# Side-chain swaps in a minibinder against acylphosphatase

Our target was acylphosphatase from Campylobacterota.

Target sequence: MEWYRFIIFGKVQGVFYRKFVSQAMMKKHYKGYIQNLDDGTVEVVAEVFDDDFNTFMAILNEGSPSSLVEDIQYEIIDDAEFTTDGFEIRY

Starting minibinder sequence: QPVRLSAREERRFERHYRRLLQAGPQGRPAALRALLQAIERQVERQGPGALEPIMAVFRRVEAQ

Predicted complex (target, then binder):
Amino acid sequence: MEWYRFIIFGKVQGVFYRKFVSQAMMKKHYKGYIQNLDDGTVEVVAEVFDDDFNTFMAILNEGSPSSLVEDIQYEIIDDAEFTTDGFEIRY
Amino acid sequence: QPVRLSAREERRFERHYRRLLQAGPQGRPAALRALLQAIERQVERQGPGALEPIMAVFRRVEAQ
Repeated sequence: MEWYRFIIFGKVQGVFYRKFVSQAMMKKHYKGYIQNLDDGTVEVVAEVFDDDFNTFMAILNEGSPSSLVEDIQYEIIDDAEFTTDGFEIRY
Repeated sequence: QPVRLSAREERRFERHYRRLLQAGPQGRPAALRALLQAIERQVERQGPGALEPIMAVFRRVEAQ
């Protein structure tokens, strides 16, 4: 398992993207957070196990009924500075 | 002298490479970008000598 930082590009702010994604992540018991960035993208930082990676990406791509995901970039990160036992929305 | 990767670093390059090899057309650009970014960062930390142990990881994955 690794910590990942995902950046989601597209029509992803003001379309309930964070709400729908966080609900799906909570249902799967994934850990992390989702946050709107000032440049119009969405950031997701999460603990992802290898067997869950494709499911995690599918959730990010599906988003909300009103969202349109154009691209997802990701990187493995060493020092995620947070503690959580679930998935949260940061504003 | 060739530099070495830690066991954790080798596992991360293996993950990146396997995802690139297994990606369909839609996922391949993101997987390639993530791999290239990881290589660039490793070279920044350890210099161009890091390329050889990284390539060794890729060869090991292909042999499996």

Every effect you will meet came from comparing computer-predicted interfaces, so neither the structures nor the outcomes were measured.

## Design 1: A34F

Let's begin in the binder's second helix, where the small A34 became a phenylalanine. The starting design, our first incumbent, could not be placed reliably on the target, so I can't tell you what the alanine touched.

The swap was predicted to be harmful. The variant had no dependable pose either, which left no contacts to explain the result, and A34 stayed.

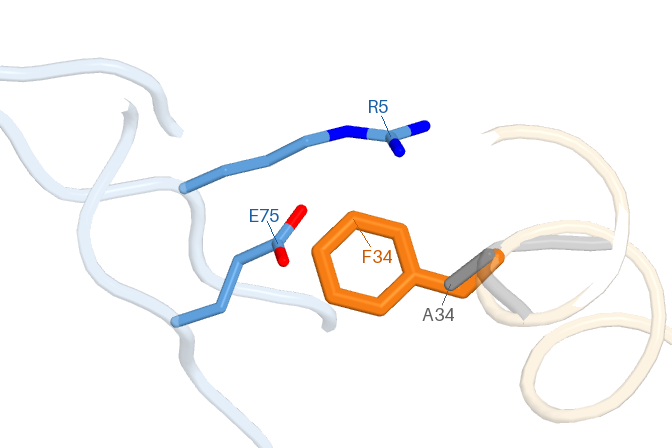
A34F near target R5 and E75, with the old binder laid onto the new pose, the old side chain in gray, the new one in orange and target residues in blue. The close-ups each come from a single predicted structure, whose polar contacts are dashed; the discussion ignores those that don't recur across predictions.

## Design 2: R15Q and R41E

Here two binder arginines changed together: R15 in the first helix became a neutral glutamine, and R41 in the second became a negatively charged glutamate. Neither arginine had a known partner at this stage.

This design was expected to be a weaker binder than the incumbent, and it was dropped. Its position on the target was again uncertain. Losing positive charge may have suited the target's acidic residues poorly, but that is a guess, and we can't divide the blame between the swaps.

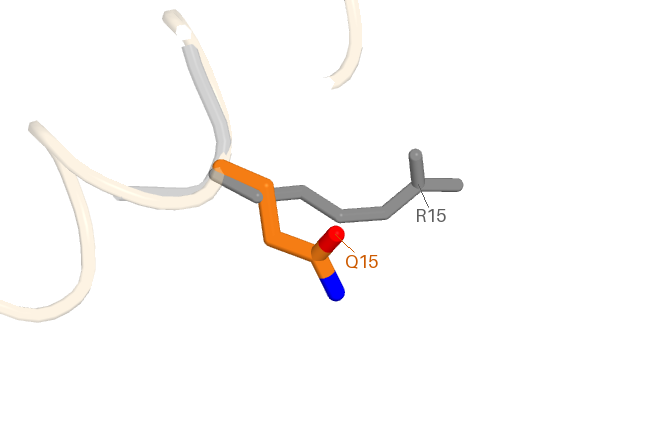
R15Q, with the old binder laid onto the new pose and no target residue near enough to draw.

## Design 3: R19N and A30T

Next, binder R19 in the first helix was shortened to asparagine, while A30 in the second became threonine, a small, branched, polar residue. With the incumbent still unplaced, neither old residue had contacts we could trust.

Together, the swaps were predicted to be harmful, and neither was kept. No clear binding arrangement emerged, so the structure could not say which one mattered or why.

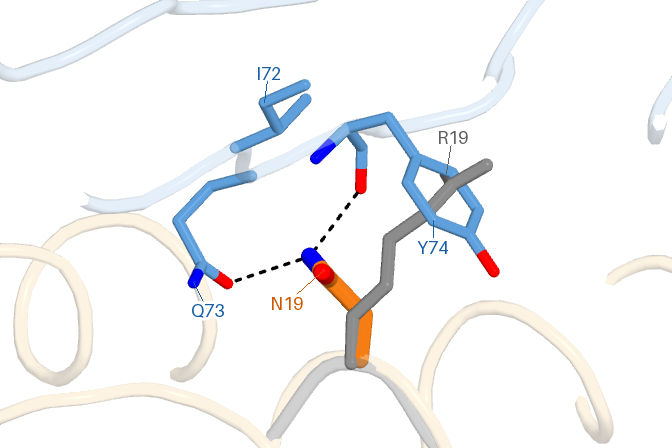
R19N near target I72, Q73 and Y74, with the old binder laid onto the new pose.

## Design 4: Q37R

In the binder's second helix, Q37, whose partners were likewise unknown, became arginine. That added both reach and a positive charge.

The prediction was that this was harmless but no improvement, so the starting design remained the incumbent. The new arginine only grazed target Q73, probably too light a touch to count for much.

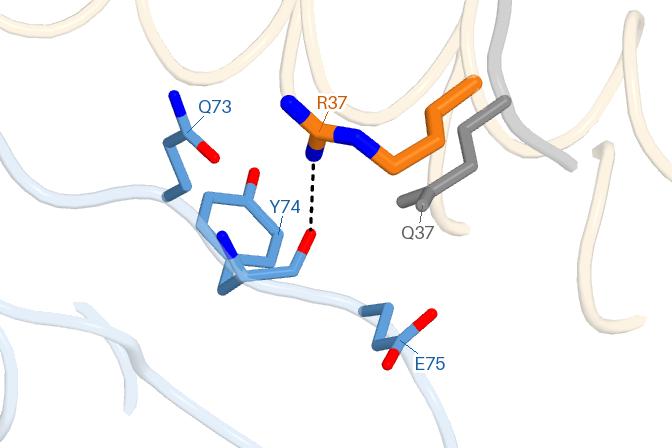
Q37R beside target Q73, Y74 and E75.

## Design 5: A30I

Now back to binder A30, which this time became isoleucine, with nothing else changed. The alanine had no assignable contacts and offered just a methyl group, whereas isoleucine brought a larger, branched hydrocarbon.

This design was expected to be a stronger binder, and it became the incumbent. We now had an interface to read, with I30 nestled against M57 on a target helix and I72 and Y74 on a target strand. Those side chains formed a largely hydrophobic patch. The likely explanation is that isoleucine buried surface that alanine was too small to cover, giving the binder an anchor.

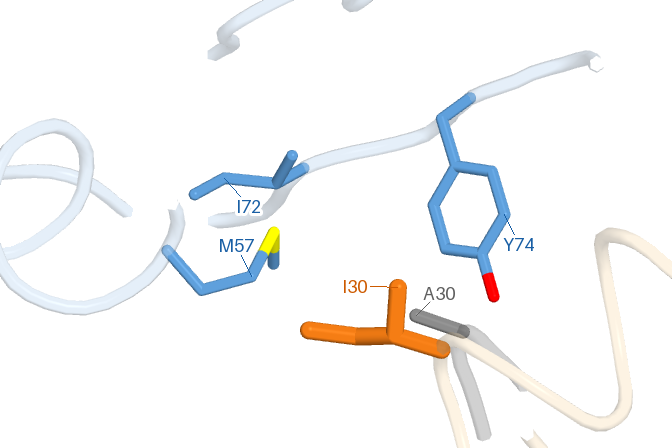
A30I with target M57, I72 and Y74.

## Design 6: R19M and R41P

With I30 carried forward, binder R19 became methionine and R41 became proline. R19 had hydrogen-bonded to target Y4, rested against D50 and F53, and formed a salt bridge with D50. R41 had its own salt bridge, to target E75.

The pair was predicted to be harmful and was discarded. The binder no longer settled into a reliable pose. Methionine could not have reproduced the arginine's polar bonds, and proline, besides removing a charge, tends to disrupt a helix. Either or both could have been responsible.

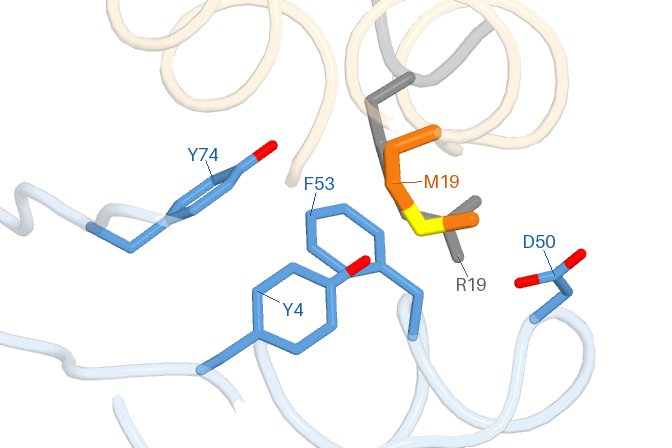
R19M with target Y4, D50, F53 and Y74.

## Design 7: R19N

What about R19N alone? The binder's arginine had the contacts we just saw, with target Y4, D50 and F53. Asparagine could still make hydrogen bonds, but was shorter and uncharged.

The result was expected to bind more weakly than the incumbent, so R19 stayed. Once more, the pose became uncertain. My reading is that this version of the interface depended on the arginine's reach or charge to hold the first helix in place.

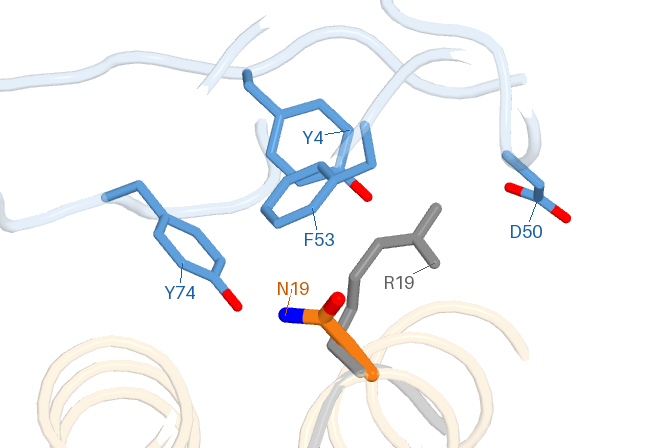
R19N near target Y4, D50, F53 and Y74, with the variant laid onto the earlier design's pose.

## Design 8: Q37R

Q37R came up again, now in a binder carrying I30. Here the glutamine had been brushing target Q73 and Y74.

Predicted binding was essentially unchanged, and the swap was left behind. The arginine found no lasting partner, and binder R33 stopped leaning on target Q73. Apparently neither that packing nor the glutamine's light contacts contributed much.

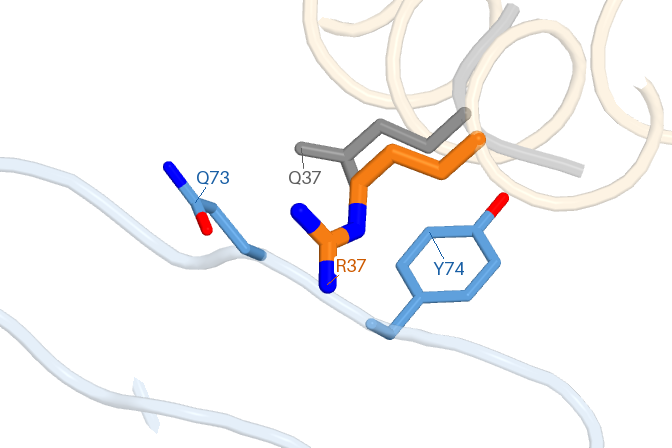
Q37R beside target Q73 and Y74.

## Design 9: R12V and G27F

This design turned binder R12, in the first helix, into valine, and G27, in the second, into phenylalanine. R12 had lain against target I76 and made a salt bridge with D78. G27 had made no consistent contact.

The combination was expected to be a far stronger binder, and it took over as the incumbent. F27 spread across N54, M57, A58 and N61 on the target helix, while V12 only skimmed target I76. Binder Q22 also gained a backbone hydrogen bond to target N54.

It is tempting to credit the ring, which extended the packing around the same methionine that I30 touched. Replacing glycine may also have steadied the helix. But the swaps arrived together, so the gain belongs to the pair.

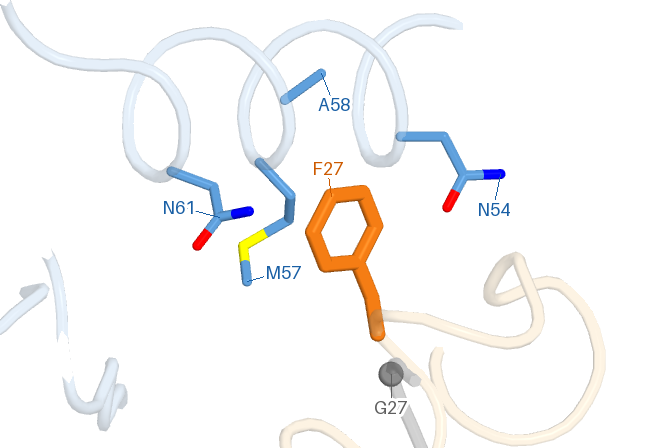
G27F with target N54, M57, A58 and N61.

## Design 10: R8A

With V12, F27 and I30 in place, binder R8 in the first helix was trimmed to alanine. It had both packed against target D78 and paired with its negative charge.

Removing it was predicted to be harmless, though with no gain the incumbent kept R8. The alanine scarcely reached D78, and the salt bridge was gone. Perhaps this bridge was worth little because water can satisfy such charges nearly as well.

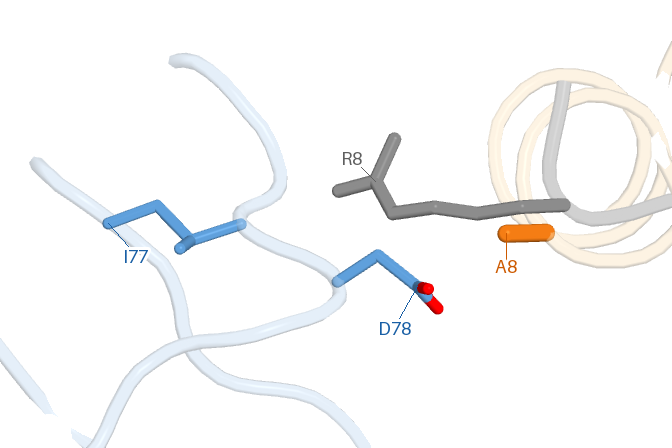
R8A beside target I77 and D78.

## Design 11: F27I

Here binder F27 became isoleucine, still hydrophobic but smaller. The ring had covered target N54, M57, A58 and N61.

This design was expected to bind about as well as the incumbent, which stayed. I27 held on to only target M57. Binder Q22 lost its backbone bond to target N54, and binder R19 lost its packing on target D50. Since those losses made so little difference, covering M57 may have been the main job at position 27.

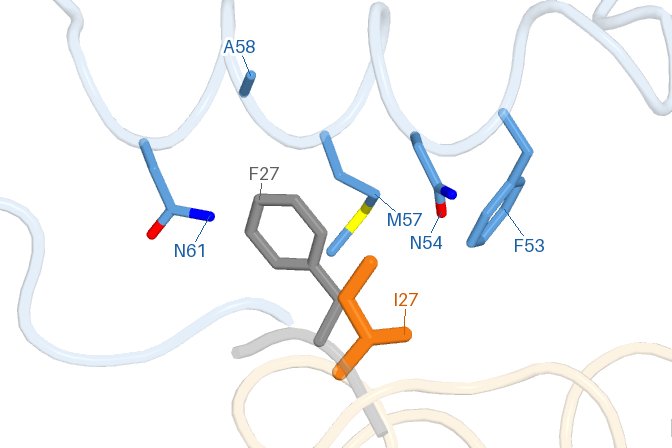
F27I with target F53, N54, M57, A58 and N61.

## Design 12: F27W

Going up in size, binder F27 became tryptophan. The starting point was the same phenylalanine, lying along target N54, M57, A58 and N61.

The swap was predicted to be neutral, and F27 was retained. Tryptophan touched the same residues, although the backbone bond from binder Q22 to target N54 disappeared. The site seemed to accept hydrophobic side chains of several sizes without rewarding extra bulk.

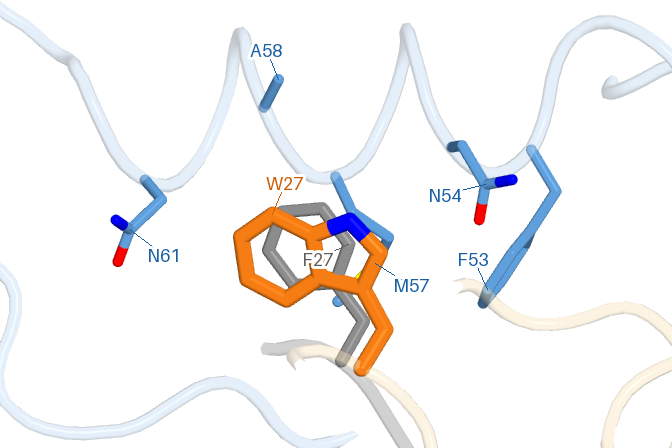
F27W with target F53, N54, M57, A58 and N61.

## Design 13: Q37R

Q37R was then made in the binder carrying V12, F27 and I30. In this incumbent, the glutamine had only glancing contact with target Q73.

This time the swap was predicted to be helpful, and it gave us a new incumbent. R37 packed properly against target Q73. Remember that the same swap had twice made no difference. Possibly the intervening R12V and G27F had seated the binder so that the longer side chain could lie against the target's strand.

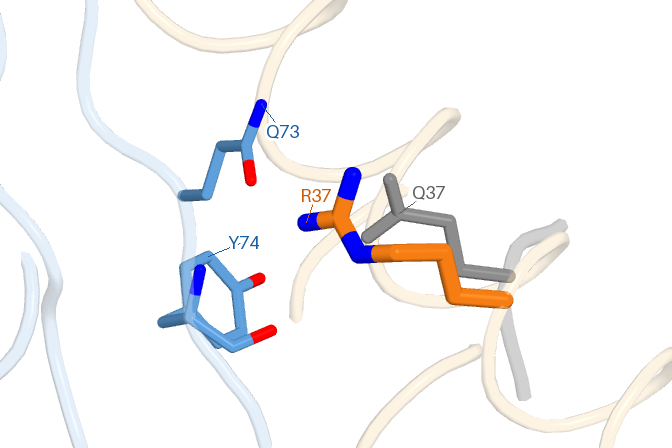
Q37R beside target Q73 and Y74.

## Design 14: R19N

With R37 carried forward, binder R19 again became asparagine. The arginine had been resting on target D50 and F53, with a salt bridge to D50.

The design was expected to be a stronger binder, and it replaced the incumbent. N19 hydrogen-bonded to target Y4 and Y74 while staying against F53. Elsewhere, binder G24 gained a backbone hydrogen bond to target N54, and binder R15 lost a salt bridge to target E2.

Why the reversal from design 7? By now R19 no longer had its hydrogen bond to target Y4, so there was less to give up. I would also infer that, with the binder better anchored elsewhere, a short amide could sit close to the tyrosines without the pose coming loose.

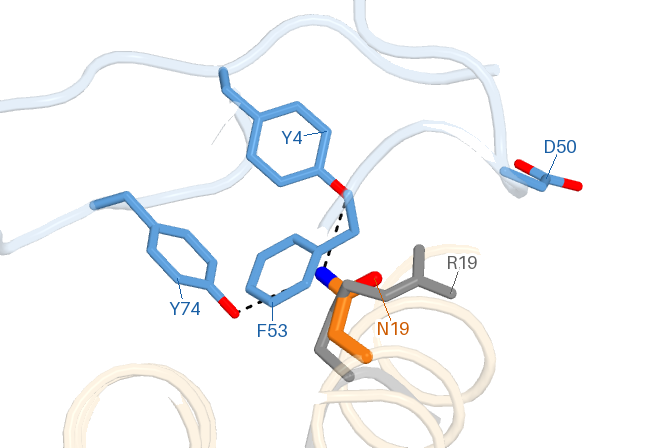
R19N with target Y4, D50, F53 and Y74.

## Design 15: N19F

The binder's new N19 then became phenylalanine. The asparagine had sat among aromatic target residues, bonding to Y4 and Y74 and touching F53.

A ring here was predicted to be harmful, so N19 stayed. F19 packed against target Y4, D50, F53 and Y74, but could not make the amide's hydrogen bonds. Binder R15 even picked up contact with target M1 and hydrogen bonds to Y4 and the backbone of V48. The added contacts apparently failed to make up for a compact, well-placed polar group.

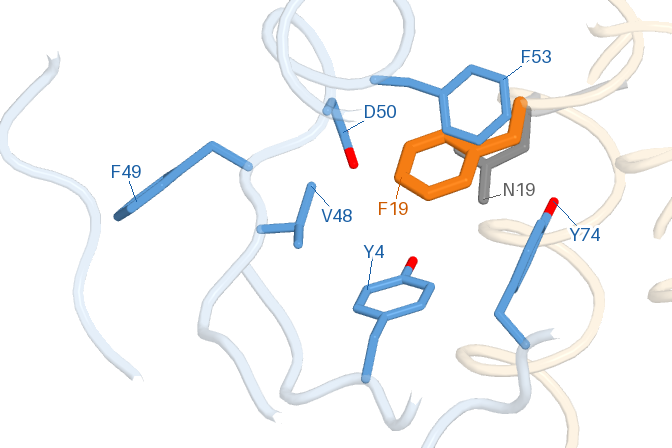
N19F with target Y4, V48, F49, D50, F53 and Y74.

## Design 16: R33Q

In the second helix, binder R33 became an uncharged glutamine. The arginine had formed a salt bridge with target D71.

The change was predicted to be harmless, with no advantage, and the incumbent kept R33. Q33 had no persistent contact with the target. As at position 8, a salt bridge seemed to be dispensable.

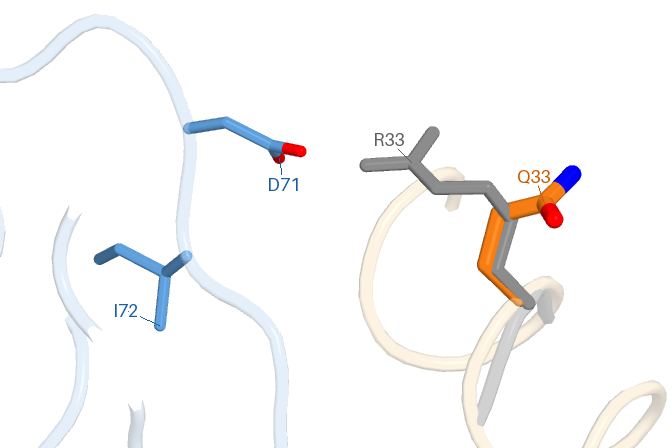
R33Q beside target D71 and I72.

## What this target wanted from a binder

The best overall was design 14, which carried R12V, R19N, G27F, A30I and Q37R. It had a confidently predicted interface and was expected to be a far stronger binder than the start.

Final sequence: QPVRLSAREERVFERHYRNLLQAGPQFRPIALRALLRAIERQVERQGPGALEPIMAVFRRVEAQ

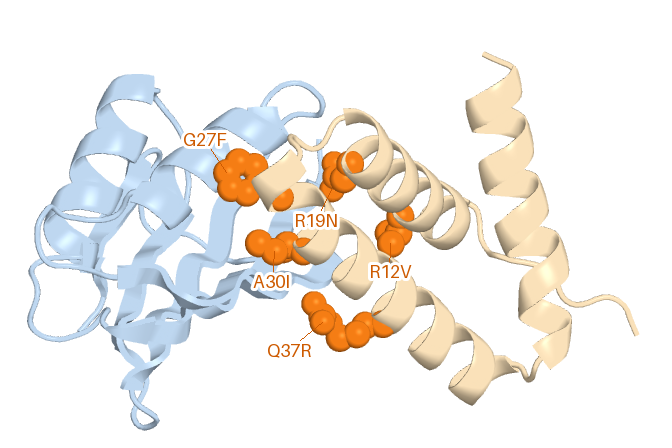
The whole final complex, with the target in pale blue, the binder in pale orange and side chains that differ from the start as orange spheres.

So what should you take away? The predictions favored hydrophobic packing around target M57. At binder position 30, that meant isoleucine, which also reached target I72 and Y74. At binder position 27, phenylalanine, isoleucine and tryptophan served about equally, though the gain over glycine was seen only together with V12, which ended up against target I76.

With that packing present, the predictions favored arginine at binder position 37, although its contact with target Q73 did not persist in the final model. They then favored asparagine at binder position 19, bonding to target Y4 and Y74.

Binder arginines 8, 11, 15, 33 and 41 paired with target D78, E2, D50, D71 and E75, respectively. R8 and R33 were each replaceable, and the others were never changed alone.

The predictions argued against phenylalanine at binder position 19, and against shortening R19 before the rest was anchored. They also disfavored A34F in the starting design, and both designs that put glutamate or proline at binder position 41, though each carried another swap. Above all, they favored establishing the hydrophobic packing first and then revisiting the polar positions, whose preferences changed with the surrounding design.